Interviewer: What chemical problem does this site pose?

Designer: The target, a bacterial globin domain-containing protein, offers a largely helical surface where methionines, leucines, isoleucines and a tyrosine lie among charged residues. A nanobody must cover the greasy parts while accommodating the polar groups. Every structure and binding verdict here comes from computation, not experiment.

Interviewer: Each chain is numbered sequentially, without an antibody scheme. The target is: MSNQAECDLALFQASLQRATGDPAFYDLFYQRFIESSPNIARVFQNRDMVQLKKKLAITLEMVADTAEGKPGLMMYLEMLGKIHQRLEIKGAYFNGWRDALLETVAETDPDLDEATRQAWRQVIDDVTTRMLQG

The starting nanobody is: EVQLVESGGGVVQPGGSLRLSCAASGSTVRDNDMAWYRQAPGKQRELVALILRSGDSDSADSVKGRFTISRVNAKDTVYLQMNSLRPEDTALYYCYMLQFTGDRFRQYWGQGTLVTVSS

A model of the two together, with the target as the first chain:
Amino acid sequence: MSNQAECDLALFQASLQRATGDPAFYDLFYQRFIESSPNIARVFQNRDMVQLKKKLAITLEMVADTAEGKPGLMMYLEMLGKIHQRLEIKGAYFNGWRDALLETVAETDPDLDEATRQAWRQVIDDVTTRMLQG
Amino acid sequence: EVQLVESGGGVVQPGGSLRLSCAASGSTVRDNDMAWYRQAPGKQRELVALILRSGDSDSADSVKGRFTISRVNAKDTVYLQMNSLRPEDTALYYCYMLQFTGDRFRQYWGQGTLVTVSS
């Protein structure tokens, strides 16, 4: 692992902890994500928001653990993506999800700076590129 | 506490078959994602097959058509049926559980069972 990658991981981890420590984080994320397009709003109509927040929390923990290099999680996420592509196609969905996430972090992490924004983008892009390959 | 105990490994000739078993205790197979990973000497651990709690499953491209993951929920047991075995399938095979507990998850690994395909 290069020195820059270790720095990016540390910035990401600290920011994730600060942002998700804000009790409004999950509500703000879904508000932004649902408002990002009418198609997304329709998909989330009448969904259980308690369960959706749990899924996001799990997803963020998996992304963080994958960025740390914990064994097996990236291959699990790749295969999960492969199974879900056969069941459902969501090409444009990711951009709305990523944008909502980054904007929510900006509102909930009072120490967010440009280096930390770049760390977020790098971690998120690496994981999602691996999940969407194939 | 969750424990995963693999069995069924052994020595087999190329072209042969083996079935691996993984008995889970402390949690249920029905409610969690289960997988088989393997690690050959000097290589990184790799995912071989995954079965989701929904029942949907798949295998890695390197073993597709030869290896099949399955489960029996009433026995809390996951299986890996391995057919048409090749020397490159020689590895330590690990059972894996991704346990979901509300807004968190936990990973559990078995101790591994050795599969040797002698050429």

How would you label the binder mutant L98→G/G102→L: gain, loss or neutral?

Designer: A large predicted loss, with no reliable bound structure. In the binder's CDR3, L98 rests against target M62 and Y76, while G102 only grazes target K54 and I58. Glycine removes a hydrophobic side chain and leucine may crowd the loop, but their effects can't be separated.

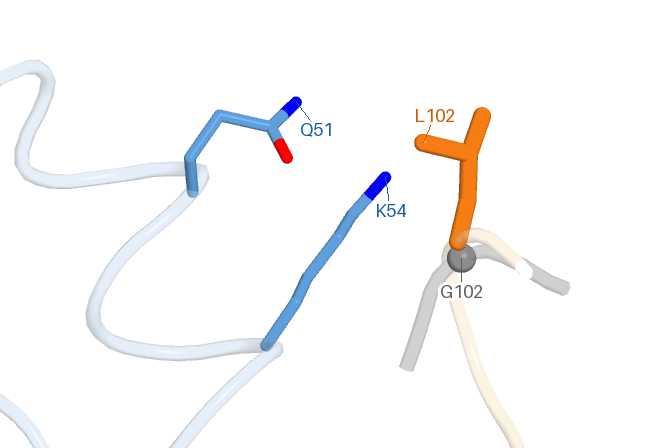
G102→L near target Q51 and K54, with the old side chain gray, the new one orange and target residues blue. Here and below, any dashes link polar atoms that lie close in one sampled model; some don't hold up in repeat predictions, and the text doesn't count them.

Interviewer: Following D58→E/S59→A/Y96→L/F100→M, how does the binder compare?

Designer: It is predicted to bind far worse, without a settled position. In CDR2, D58 lies against target M79 and I83 and forms salt bridges with K82 and R86, while the S59 backbone hydrogen-bonds to K82. In CDR3, Y96 brushes target L73 and F100 covers I58 and M62. Any of these substitutions could be responsible.

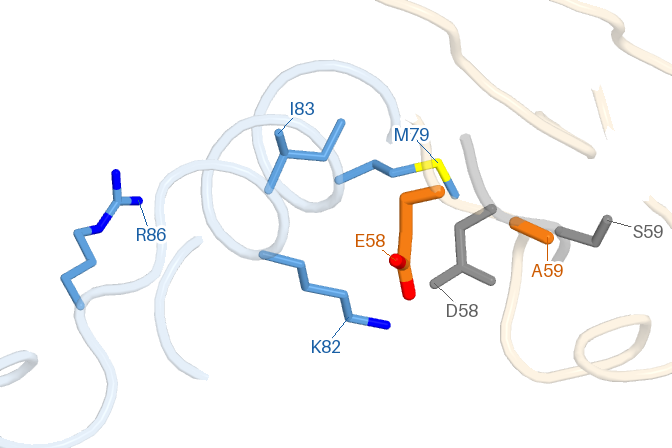
D58→E/S59→A beside target M79, K82, I83 and R86.

Interviewer: Is L50→N an improvement or a regression?

Designer: A severe predicted regression, with no convincing complex. L50, in CDR2, nestles against target Y76, M79 and I83. Asparagine is similar in size but polar, and this oily patch probably can't repay the cost of stripping water from its amide.

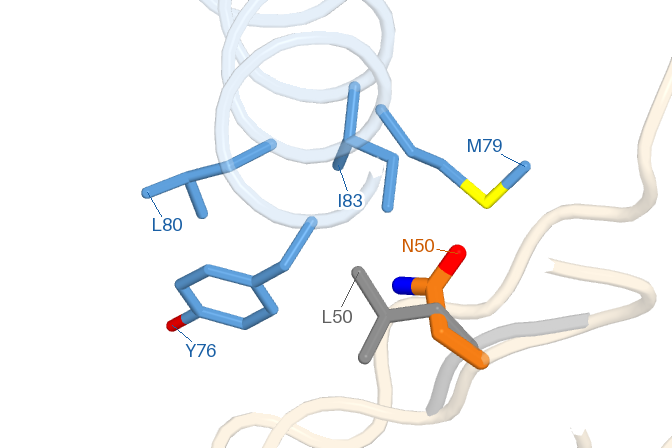
L50→N, laid onto the earlier design's pose, with target Y76, M79, L80 and I83.

Interviewer: How would L50→F/L98→F change engagement?

Designer: Modelled engagement weakens greatly, and the binder's placement becomes uncertain. Both leucines contact target Y76, with L50 also on M79 and I83, and L98 on M62. The rings keep the hydrophobic character, so I suspect poor fit at one or both positions.

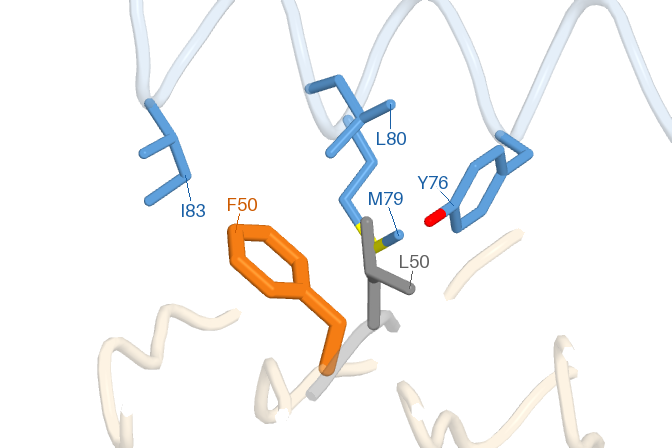
L50→F among target Y76, M79, L80 and I83.

Interviewer: Would F100→N outcompete the best design so far?

Designer: No, it is predicted to lose. The binder's phenylalanine covers target I58 and M62, whereas asparagine only skims I58. A small amide apparently can't replace that broad nonpolar face.

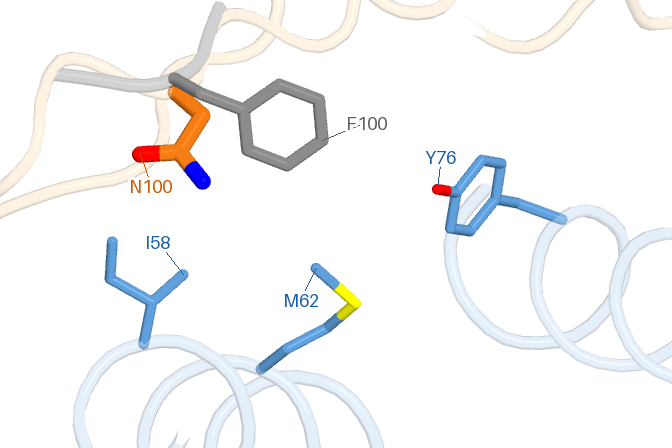
F100→N near target I58, M62 and Y76.

Interviewer: Gain, loss or neutral for L50→Y?

Designer: A predicted loss. The tyrosine meets target M75 in place of Y76, M79 and I83. Binder W109 picks up target G72, but binder D33, E46 and L52 lose their packing against Y76, M75 and L80, respectively. The bulky ring seems to shift the whole interface.

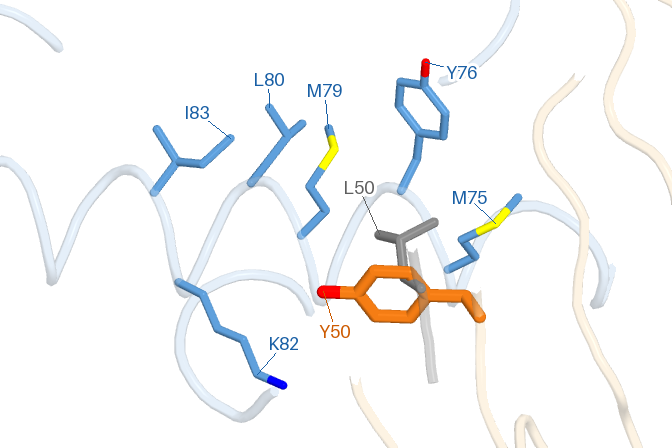
L50→Y with target M75, Y76, M79 and neighbouring residues.

Interviewer: How does the binder compare after S59→D?

Designer: Predicted binding is comparable, so the starting design stays. The hydrogen bond to target K82 comes from the binder's backbone and survives, which probably explains the tolerance. Binder D58 adds packing against K82, to no clear benefit.

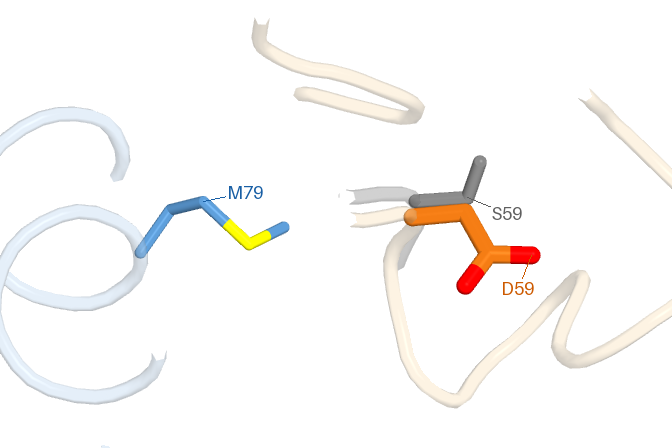
S59→D near target M79.

Interviewer: Is F100→L/G102→D a step forward or back?

Designer: A step back in the predictions. Leucine keeps target I58 but lets go of M62, and aspartate, like the glycine, only grazes K54 and I58. Binder D103 also loses target K54. Reduced hydrophobic coverage could be the cause, though the added charge may matter too.

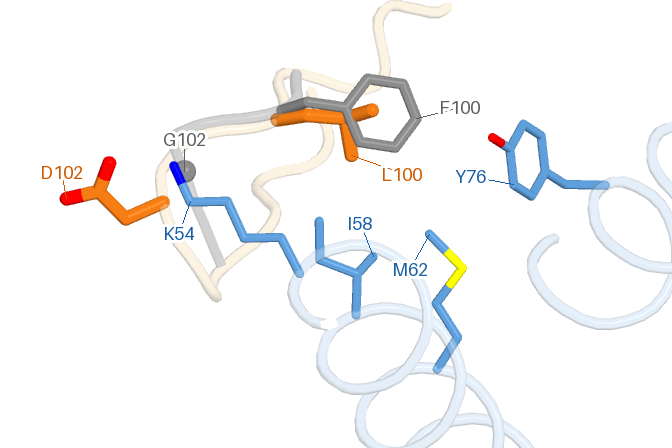
F100→L/G102→D with target K54, I58, M62 and Y76.

Interviewer: What would D33→E/L52→S/D103→E/F105→W do to engagement?

Designer: Weaken it sharply, by prediction, leaving no dependable pose. D33, in CDR1, hydrogen-bonds to target Y76, and L52 covers L80 and I83. D103 leans on target K54, and F105 on E61, M62 and L73. Longer acids, a smaller polar residue and a larger ring arrive together, so none can be singled out.

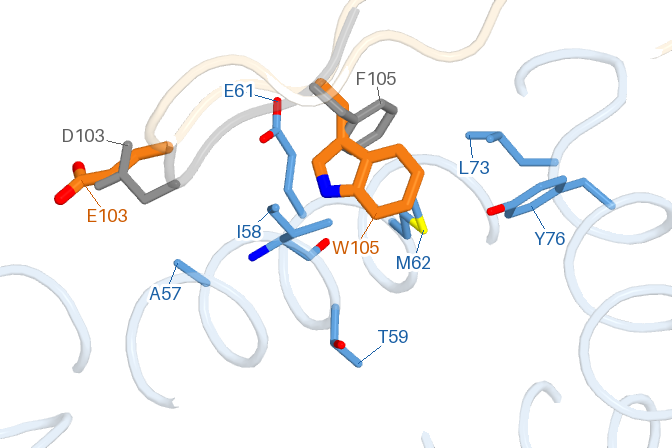
F105→W/D103→E, laid onto the earlier design's pose, near target I58, E61, M62 and L73.

Interviewer: Could L52→G/G102→R/D103→W/F105→Q beat the best design so far?

Designer: No, it is expected to lose badly, and no credible complex emerges. It removes the leucine from target L80 and I83 and the ring from E61, M62 and L73, while adding bulk near K54. Lost packing and crowding are both plausible causes.

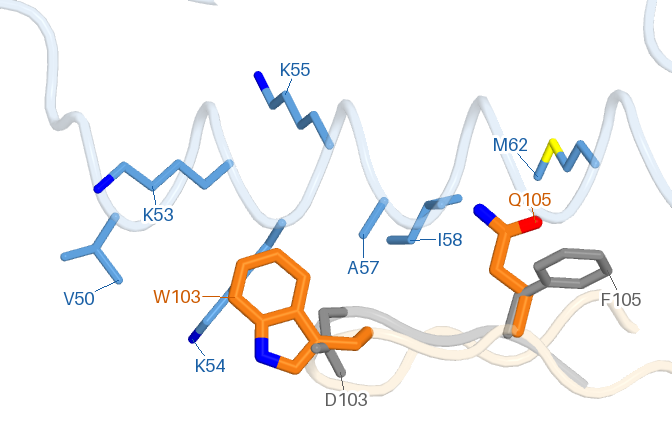
F105→Q/D103→W, laid onto the earlier design's pose, near target K54, A57, I58 and M62.

Interviewer: How would you label L98→W/R104→L?

Designer: A large computed loss, with the binding mode unresolved. Tryptophan may be too big for leucine's place against target M62 and Y76. Binder R104 has only glancing contact with target I58 and E61, but losing its charge near that glutamate could contribute.

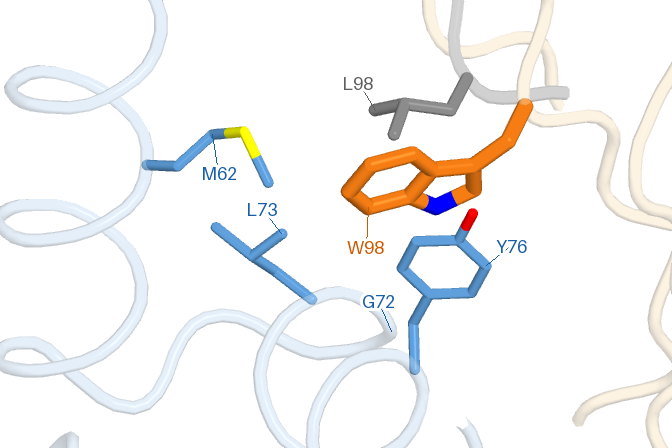
L98→W among target M62, G72, L73 and Y76.

Interviewer: And how does the binder compare following L98→I?

Designer: It is predicted to bind better, and becomes the best design so far. Isoleucine keeps target M62 and Y76, and the binder's framework L47 now reaches Y76 too. The same volume, branched closer to the backbone, seems to let the surfaces settle together more closely.

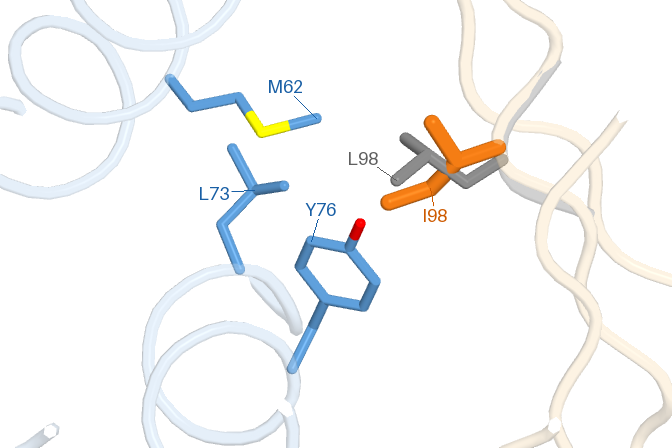
L98→I beside target M62, L73 and Y76.

Interviewer: On that background, is D58→G/T101→R an improvement or a regression?

Designer: A predicted improvement, and both substitutions carry forward. By this stage D58 rests on target M79 and I83 without its earlier salt bridges; glycine only brushes those residues and R86. Position 101 makes no lasting contact before or after. Removing an acid from a greasy surface might help, but the contacts don't explain the gain.

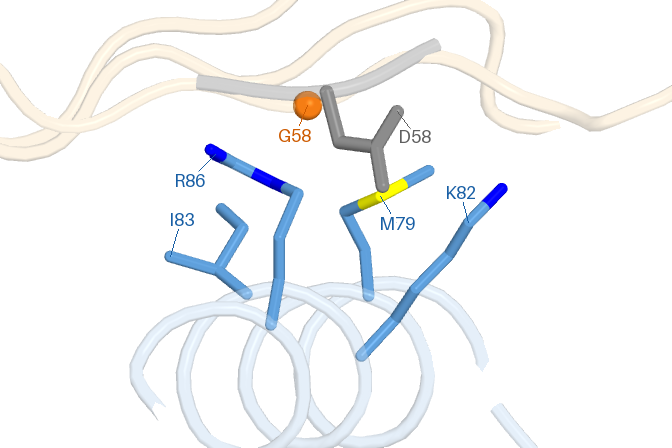
D58→G near target M79, K82, I83 and R86.

Interviewer: How would D33→E/F105→L change engagement?

Designer: It weakens drastically in the model, with no trustworthy pose. Glutamate's extra carbon could misplace the hydrogen bond to target Y76. Leucine offers less surface than the ring, which now spans target I58, E61, M62 and L73. Either could matter.

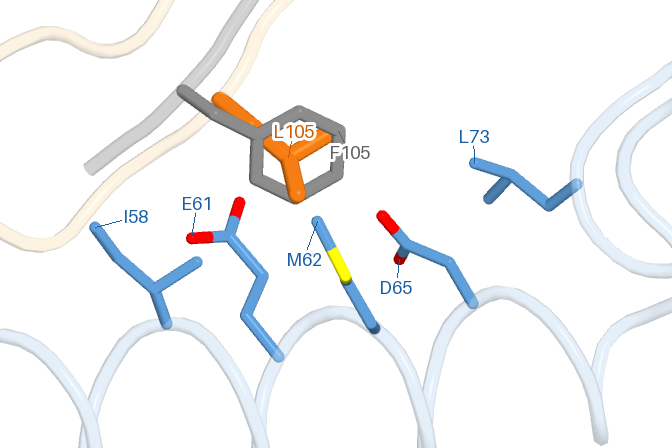
F105→L with target I58, E61, M62, D65 and L73.

Interviewer: Would L52→E/D56→L/S57→T/F105→Y outcompete the best design so far?

Designer: Yes, it is predicted to, and the whole set is kept. In CDR2, E52 retains target L80 and I83 while adding packing and a hydrogen bond with H84. Position 56 moves from target L87 to I83, and 57 gives up a backbone hydrogen bond to R86, only grazing I83. Binder L50 gains target L80. In CDR3, Y105 keeps the ring's contacts and hydrogen-bonds to target D65. Adding polar partners while preserving packing plausibly helps, though no substitution is isolated.

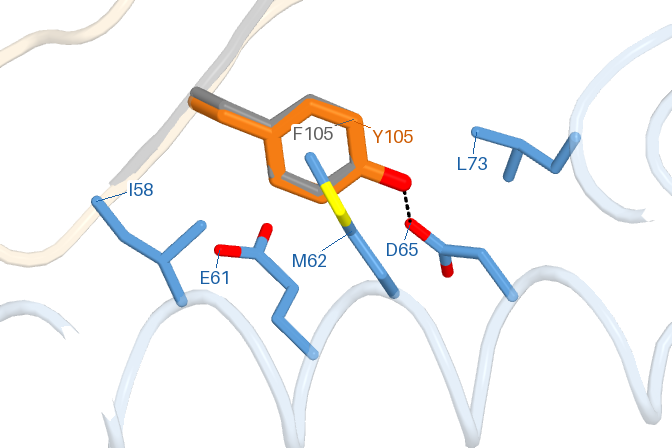
F105→Y with target I58, E61, M62, D65 and L73.

Interviewer: Gain, loss or neutral for D33→L?

Designer: A large predicted loss. Leucine still touches target Y76 but cannot hydrogen-bond to it. Binder L47 also loses Y76, L50 loses L80, and E52 loses I83. I infer that the short aspartate helps align its neighbours.

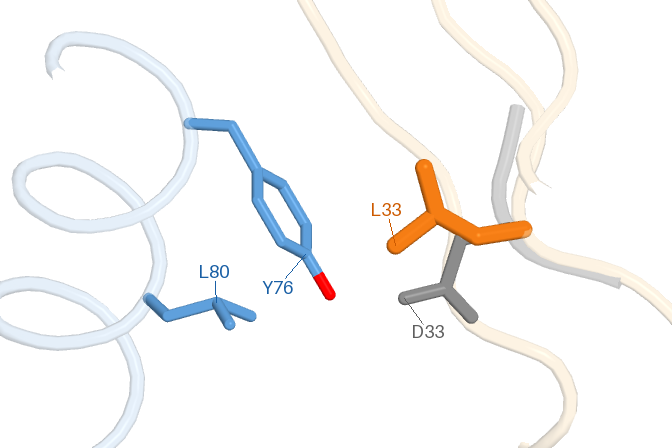
D33→L beside target Y76 and L80.

Interviewer: Following F100→Y, how does binding compare?

Designer: It is predicted to be about the same, so phenylalanine stays. Both rings rest on target I58, and tyrosine adds a hydrogen bond to Y76. That bond may only repay the cost of taking the hydroxyl out of water.

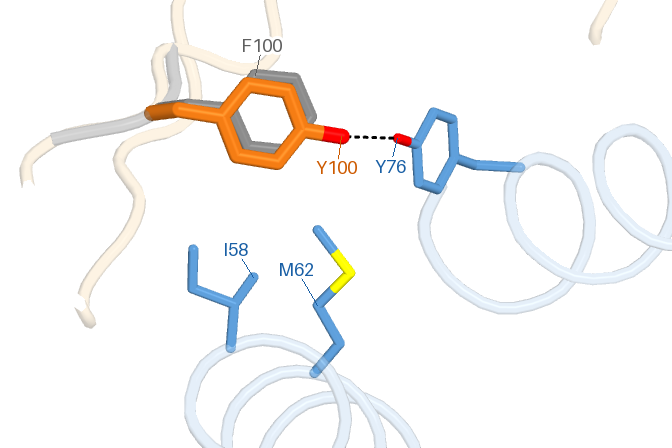
F100→Y near target I58, M62 and Y76.

Interviewer: Is L50→M/Q107→I an improvement or a regression?

Designer: Neither; it is computed to be on par and isn't kept. Methionine holds target Y76, M79 and L80 but drops I83. In CDR3, isoleucine only skims target L73, where glutamine rests against it. Binder Y96 gains target Y76, while Y105 loses L73. A flexible nonpolar chain seems acceptable at 50, although the substitutions could offset each other.

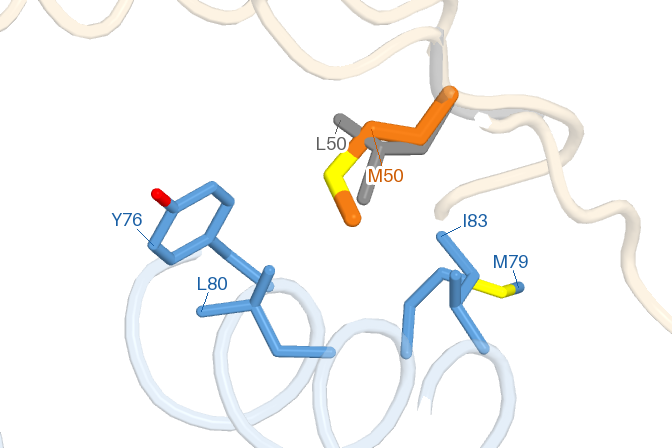
L50→M among target Y76, M79, L80 and I83.

Interviewer: Which design is best overall?

Designer: The one carrying L52→E/D56→L/S57→T/D58→G/L98→I/T101→R/F105→Y. It is predicted to bind far better than the start, with a confidently modelled interface. Its sequence is: EVQLVESGGGVVQPGGSLRLSCAASGSTVRDNDMAWYRQAPGKQRELVALIERSGLTGSADSVKGRFTISRVNAKDTVYLQMNSLRPEDTALYYCYMIQFRGDRYRQYWGQGTLVTVSS

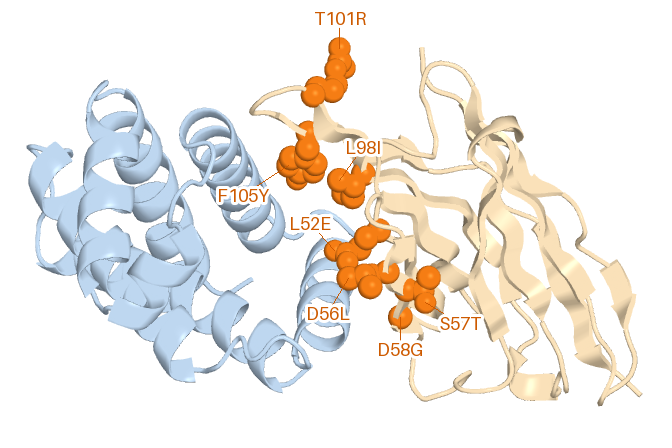
The final complex, with the target pale blue, the binder pale orange and side chains that differ from the start as orange spheres.

Interviewer: So what does this target want from a binder?

Designer: The predictions favor a closely fitted surface around target Y76. That means a short hydrogen-bonding aspartate at binder position 33, isoleucine at 98 against M62 and Y76, and leucine, or perhaps methionine, at 50 against the M79 and L80 patch. They favor aromatic rings at 100 and 105, over target I58 and M62.

Around that core, the best design pairs binder E52 with target H84, Y105 with D65, and R104 with E61. Its framework contributes too: Y37 hydrogen-bonds to the target's G72 backbone, L47 covers M75, Y76 and M79, and D61 forms a salt bridge with K82.

The predictions argue against asparagine or tyrosine at 50, leucine at 33 and a small polar residue at 100. From combined mutants, they also caution against glycine or large rings at 98 and losing the ring at 105. Added hydrogen bonds look most promising where the packing beneath them is preserved.